The target is a winged helix-turn-helix domain-containing protein from Bacillota, possibly a single domain of it: MKFAIRDEMIHLPLKQFELVFELAKHPEQIFSREQLIEKIWGMDYDGFDRTVDVHIKRIRENLGHLPGFKVVTVRGLGYKVEVE

The starting binder is an antibody Fv: VH: EVQLQQSGPELVKPGASVKISCKASGYTFTKYAMNWVKQSPEKSLEWIGEMIPLVGKVTYNQNFKAKATLTVDQSSSTAYMQLKSLTSEDSAVYYCARLRLYATPDDSYGMDVWGTGTTVTVSS VL: DIQMTQSPASLSASVGATVTITCRTSENIDNELAWYQQRQGKSPQLLVYAASKLADGVPSRFSGSGSGTQYSLKINSLQSEDVARYYCQHSFSRPITFGGGTQLEIK

Residues are numbered sequentially along each chain, and binder residues are marked heavy or light. All structures and binding outcomes here are computed estimates, and none has been measured.

Heavy CDR-H3 lies along the target strand from K70 to V74, pairing backbones with target T73 and R75 and reaching R60 on a helix. Heavy CDR-H2 covers target G76 and L77, while light D30 forms a salt bridge with target K57. Each design is built on the best so far, the incumbent, and compared with it.

Heavy V55 rests on target L77, heavy Y102 lies against target V72, V74 and K80, and heavy S108 hydrogen-bonds to target R75. Does heavy V55F + Y102Q + S108Q affect binding?

Result: It seems to, as predicted binding weakens greatly. No reliable pose emerges. Losing the aromatic ring over the valines could be costly, as could crowding at the other two positions.

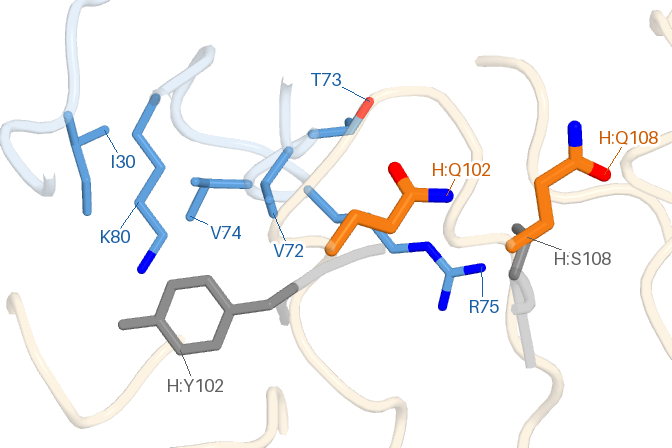
Heavy Y102Q + S108Q laid onto the earlier pose near target V72, V74, R75 and K80, with old side chains gray, new ones orange and target residues blue. These views use one predicted model apiece and draw its polar contacts as dashes; the text follows the consensus of the predictions, so the two can differ.

Heavy A103 pairs backbones with target T73 and touches target R75, the partner of heavy S108. Would heavy A103T + S108Y outcompete the incumbent?

Result: No, it is predicted to lose by a wide margin. Its placement is uncertain. Both replacements add bulk where space beside target R75 may be tight.

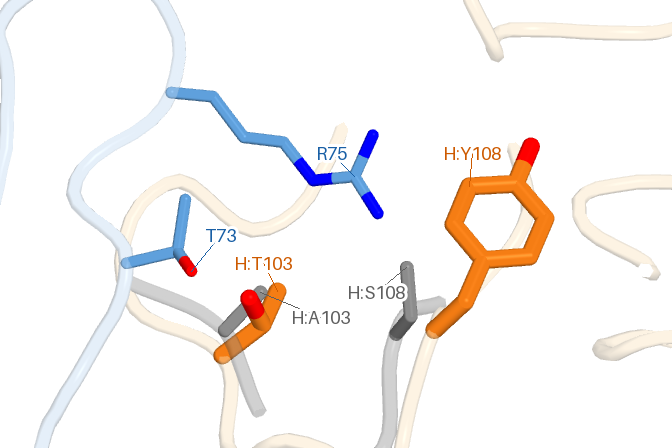
Heavy A103T + S108Y with target T73 and R75.

Light R94, in CDR-L3, only grazes target R75. Assuming light R94Y were built, would it beat the incumbent?

Result: Probably not, as it is predicted to fall short. The model finds no dependable pose, and so faint an original contact does not explain the loss.

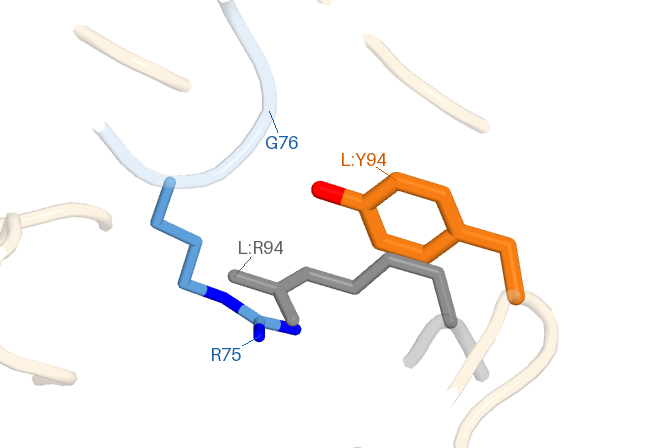
Light R94Y with target R75 and G76.

Heavy A103 still sits against target T73 and R75. What is the predicted effect of heavy A103S alone?

Result: Negative. The binding arrangement is unresolved. Serine adds only a hydroxyl, which may be poorly accommodated in the loop as it stands.

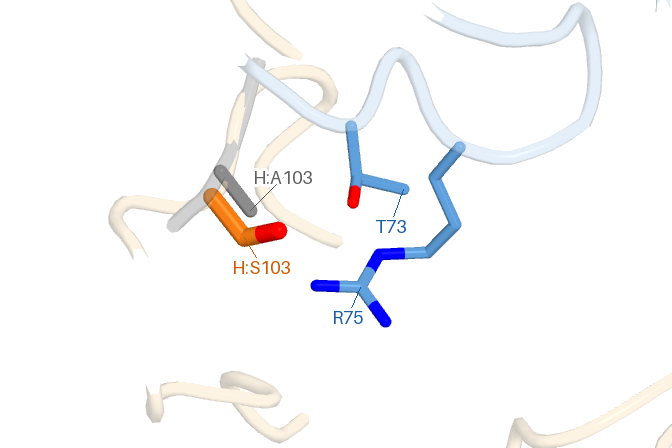
Heavy A103S with target T73 and R75.

Heavy R100 hydrogen-bonds through its backbone to target R75, which heavy A103 and light R94 also touch. Does heavy R100P + heavy A103S + light R94Y change binding?

Result: It seems to: predicted binding improves, and this becomes the incumbent. Heavy S103 keeps the pairing with target T73, while heavy P100 and light Y94 only brush the target. Target R75 loses its hydrogen bonds to heavy R100, S108 and Y109, but gains a salt bridge with heavy E50 and packing from heavy E50 and L101.

Proline restricts the backbone and removes a positive charge, so it may reshape the pocket for target R75. It is never tested alone, however. The lesson is that replacements that lose separately can belong to a winning combination.

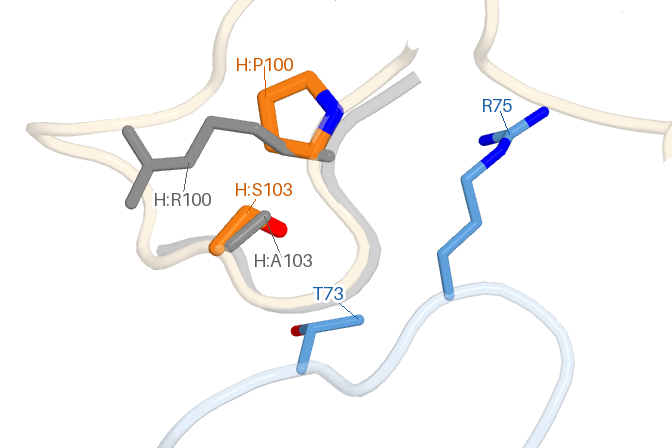
Heavy R100P + A103S with target T73 and R75.

Heavy L99 presses against target R75, heavy P100 skims it, and light D30 pairs with target K57. Would heavy L99E + heavy P100D + light D30E outcompete the incumbent?

Result: No, it is expected to lose badly. No convincing pose forms. Acids look attractive near arginine, but these may sacrifice nonpolar packing and loop shape.

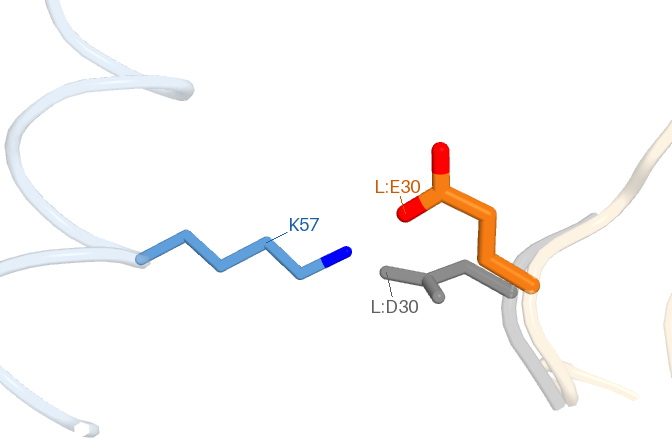
Light D30E laid onto the earlier pose near target K57.

Heavy P105 leans on target R60. If heavy P105E were built, would it beat the incumbent?

Result: Most likely yes, by prediction, and it takes over as incumbent. The backbones of heavy S103, T104 and E105 now all hydrogen-bond to target R60. Heavy T104 packs against target K70 and leaves V72, while the light D30 salt bridge and a light S91 backbone bond to target R75 disappear. Removing proline may let the loop turn its carbonyls toward target R60, with the negative charge suiting this basic patch.

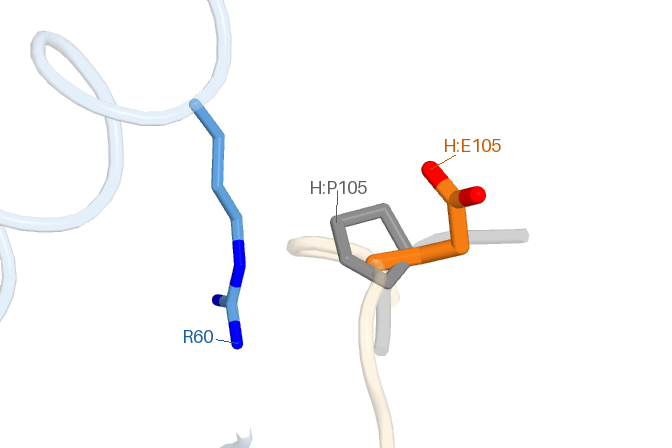
Heavy P105E with target R60.

Light N31 has no lasting target contact, whereas light E32 forms a salt bridge with target R50. What is the predicted effect of light N31G + E32Y?

Result: Neutral, so the incumbent stays. Neither new residue holds a steady contact. The salt bridge appears expendable in this design, perhaps because water competes for both charges.

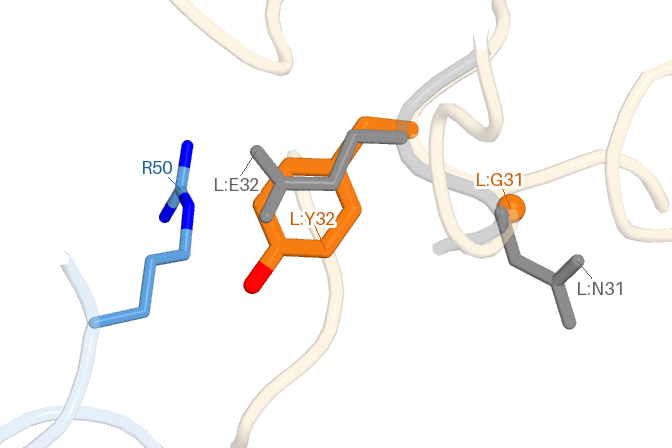
Light N31G + E32Y with target R50.

With light E32 still paired to target R50, does light E32I alone affect binding?

Result: It doesn't appear to, as predicted binding is about level, and the incumbent remains. Isoleucine makes no stable contact, and light F92 loses its backbone bond to target R50. Light S91 regains its bond to target R75, which may compensate.

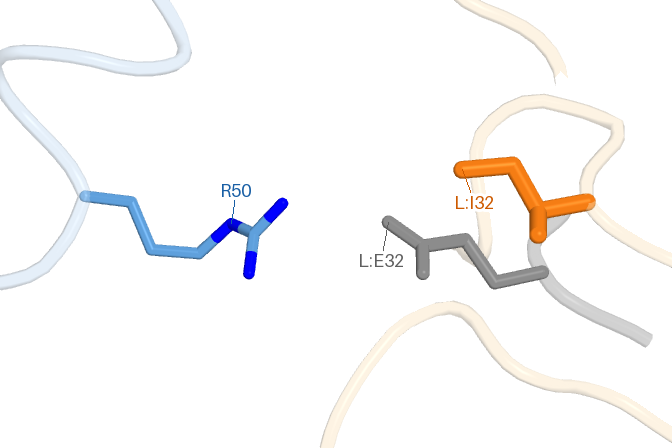
Light E32I with target R50.

Heavy I52 covers target G76 and L77, and light Y94 lightly touches target R75 and G76. Would heavy I52W + light Y94D outcompete the incumbent?

Result: No, the prediction puts it far behind. Its pose is unreliable. Tryptophan may be too large for this turn, though the new aspartate could also be responsible.

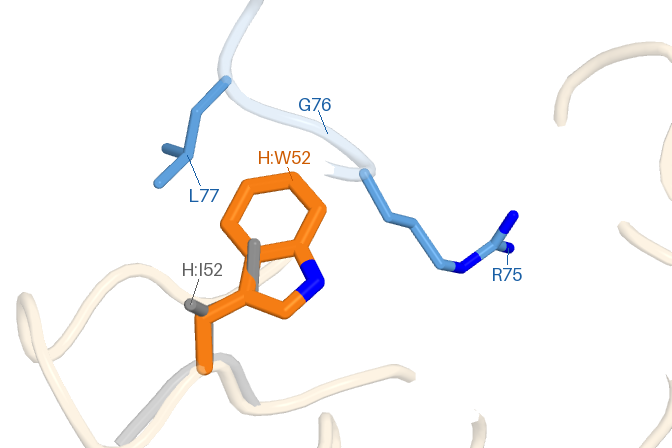
Heavy I52W laid onto the earlier pose near target R75, G76 and L77.

Heavy L101 packs against target V74 and R75 and pairs backbones with the latter, while heavy S103 bonds to target T73 and R60. Once built, would heavy L101T + S103D beat the incumbent?

Result: Probably not, as it is predicted to fall far short. It has no settled placement. Threonine offers less nonpolar surface, and aspartate may disturb the strand pairing.

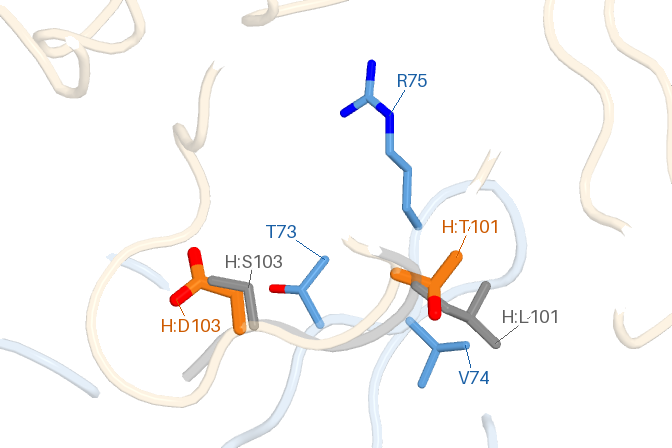
Heavy L101T + S103D with target T73, V74 and R75.

Heavy L101 still grips target V74 and R75, with light Y94 at the fringe of target R75 and G76. What is the predicted effect of heavy L101G + light Y94P?

Result: Negative, and strongly so. No trustworthy pose remains. Glycine removes the side chain and loosens the backbone, while proline may distort light CDR-L3. Both losses involving heavy L101 suggest that leucine matters, though neither isolates it.

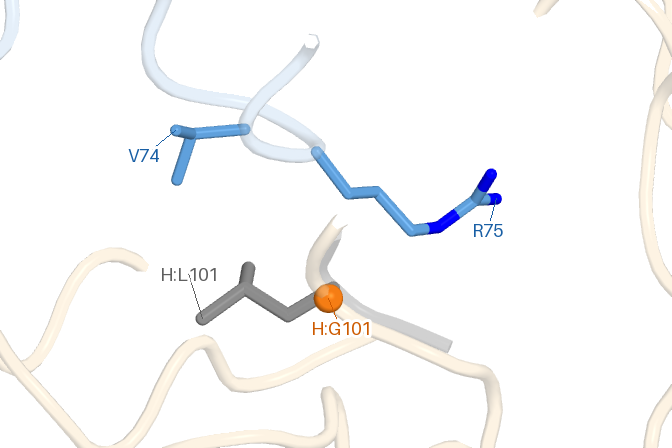
Heavy L101G with target V74 and R75.

Heavy E105 bonds through its backbone to target R60. Light F92 does likewise to target R50 and also packs against it. Does heavy E105D + light F92Y alter binding?

Result: It seems to: predicted binding improves, making this the incumbent. Both positions keep the same contacts, which leaves the gain unexplained and its source open.

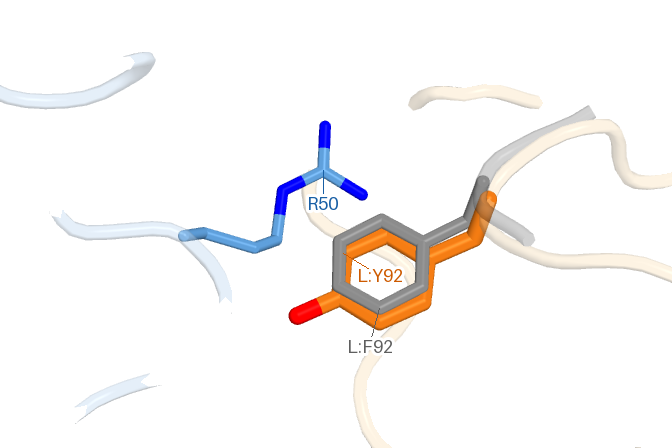
Light F92Y with target R50.

Heavy E50 forms a salt bridge with target R75, and heavy Y102 covers target V72, V74 and K80. Heavy D106 touches target K57 and forms a salt bridge with target R60. Would heavy E50Y + Y102Q + D106W outcompete the incumbent?

Result: No, it is modelled as far weaker. The complex cannot be placed with confidence. Stripping the arginines of their acidic partners and the valines of their aromatic cover plausibly undermines the interface.

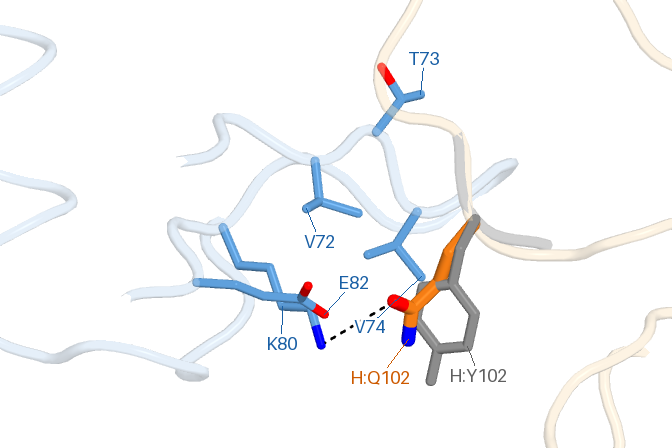
Heavy Y102Q with target V72, V74 and K80.

Light E32 retains its salt bridge with target R50. Assuming light E32L were built, would it beat the incumbent?

Result: Probably not, as predicted binding is weaker. Leucine finds no lasting contact. Tyrosine and isoleucine gave up the same bridge without evident cost in an earlier incumbent, so lost charge alone is an incomplete explanation. Side-chain shape or the changed surroundings may matter.

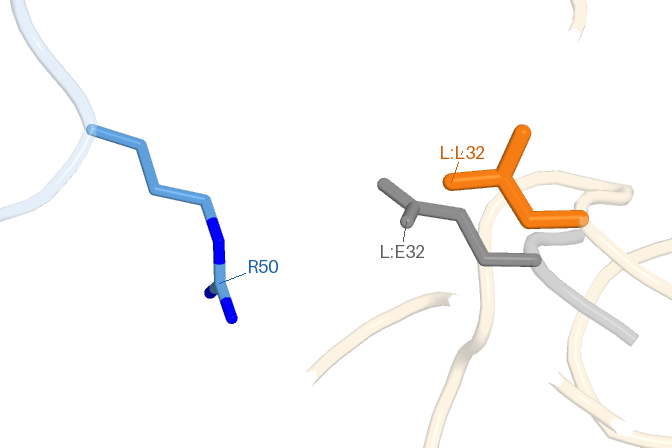
Light E32L with target R50.

The best design carries heavy R100P + A103S + P105D and light F92Y + R94Y. It has a confidently modelled interface and is predicted to bind far better than the start.

Its sequence is: VH: EVQLQQSGPELVKPGASVKISCKASGYTFTKYAMNWVKQSPEKSLEWIGEMIPLVGKVTYNQNFKAKATLTVDQSSSTAYMQLKSLTSEDSAVYYCARLPLYSTDDDSYGMDVWGTGTTVTVSS VL: DIQMTQSPASLSASVGATVTITCRTSENIDNELAWYQQRQGKSPQLLVYAASKLADGVPSRFSGSGSGTQYSLKINSLQSEDVARYYCQHSYSYPITFGGGTQLEIK

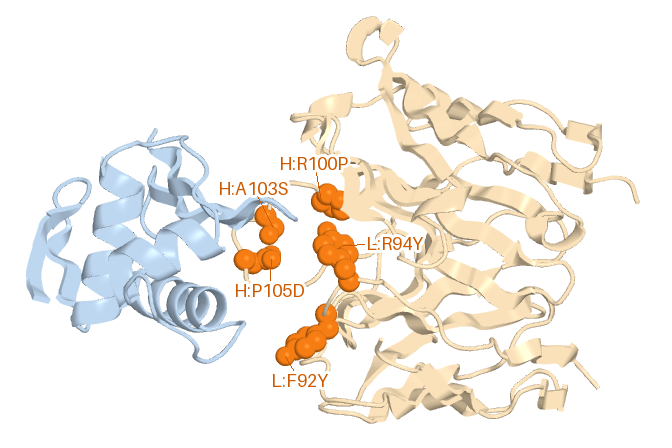
The final complex, with the target pale blue, the binder pale orange and side chains that differ from the start as orange spheres.

The predictions favor a binder that pairs backbones with target T73 and R75 and surrounds the R75 side chain with an acid, heavy E50, and nonpolar packing from heavy L99 and L101. They favor an aromatic heavy Y102 over target V72, V74 and K80, and modest aliphatic residues at heavy 52 and 55 over target G76 and L77. Target R60 is best served by backbone hydrogen bonds from heavy 103 to 105, an acid in place of proline at heavy 105, and a salt bridge from heavy D106. Near target R50, light Y92 fits, and no tested replacement improves on light E32.

The predictions disfavor combinations that add bulk around target R75 to L77, shrink heavy L101, remove the ring of heavy Y102 or put acids at heavy 99, 100 or 103, although none of these is tested alone. They favor heavy P100, heavy S103 and light Y94 as a set, since the last two each lose on their own.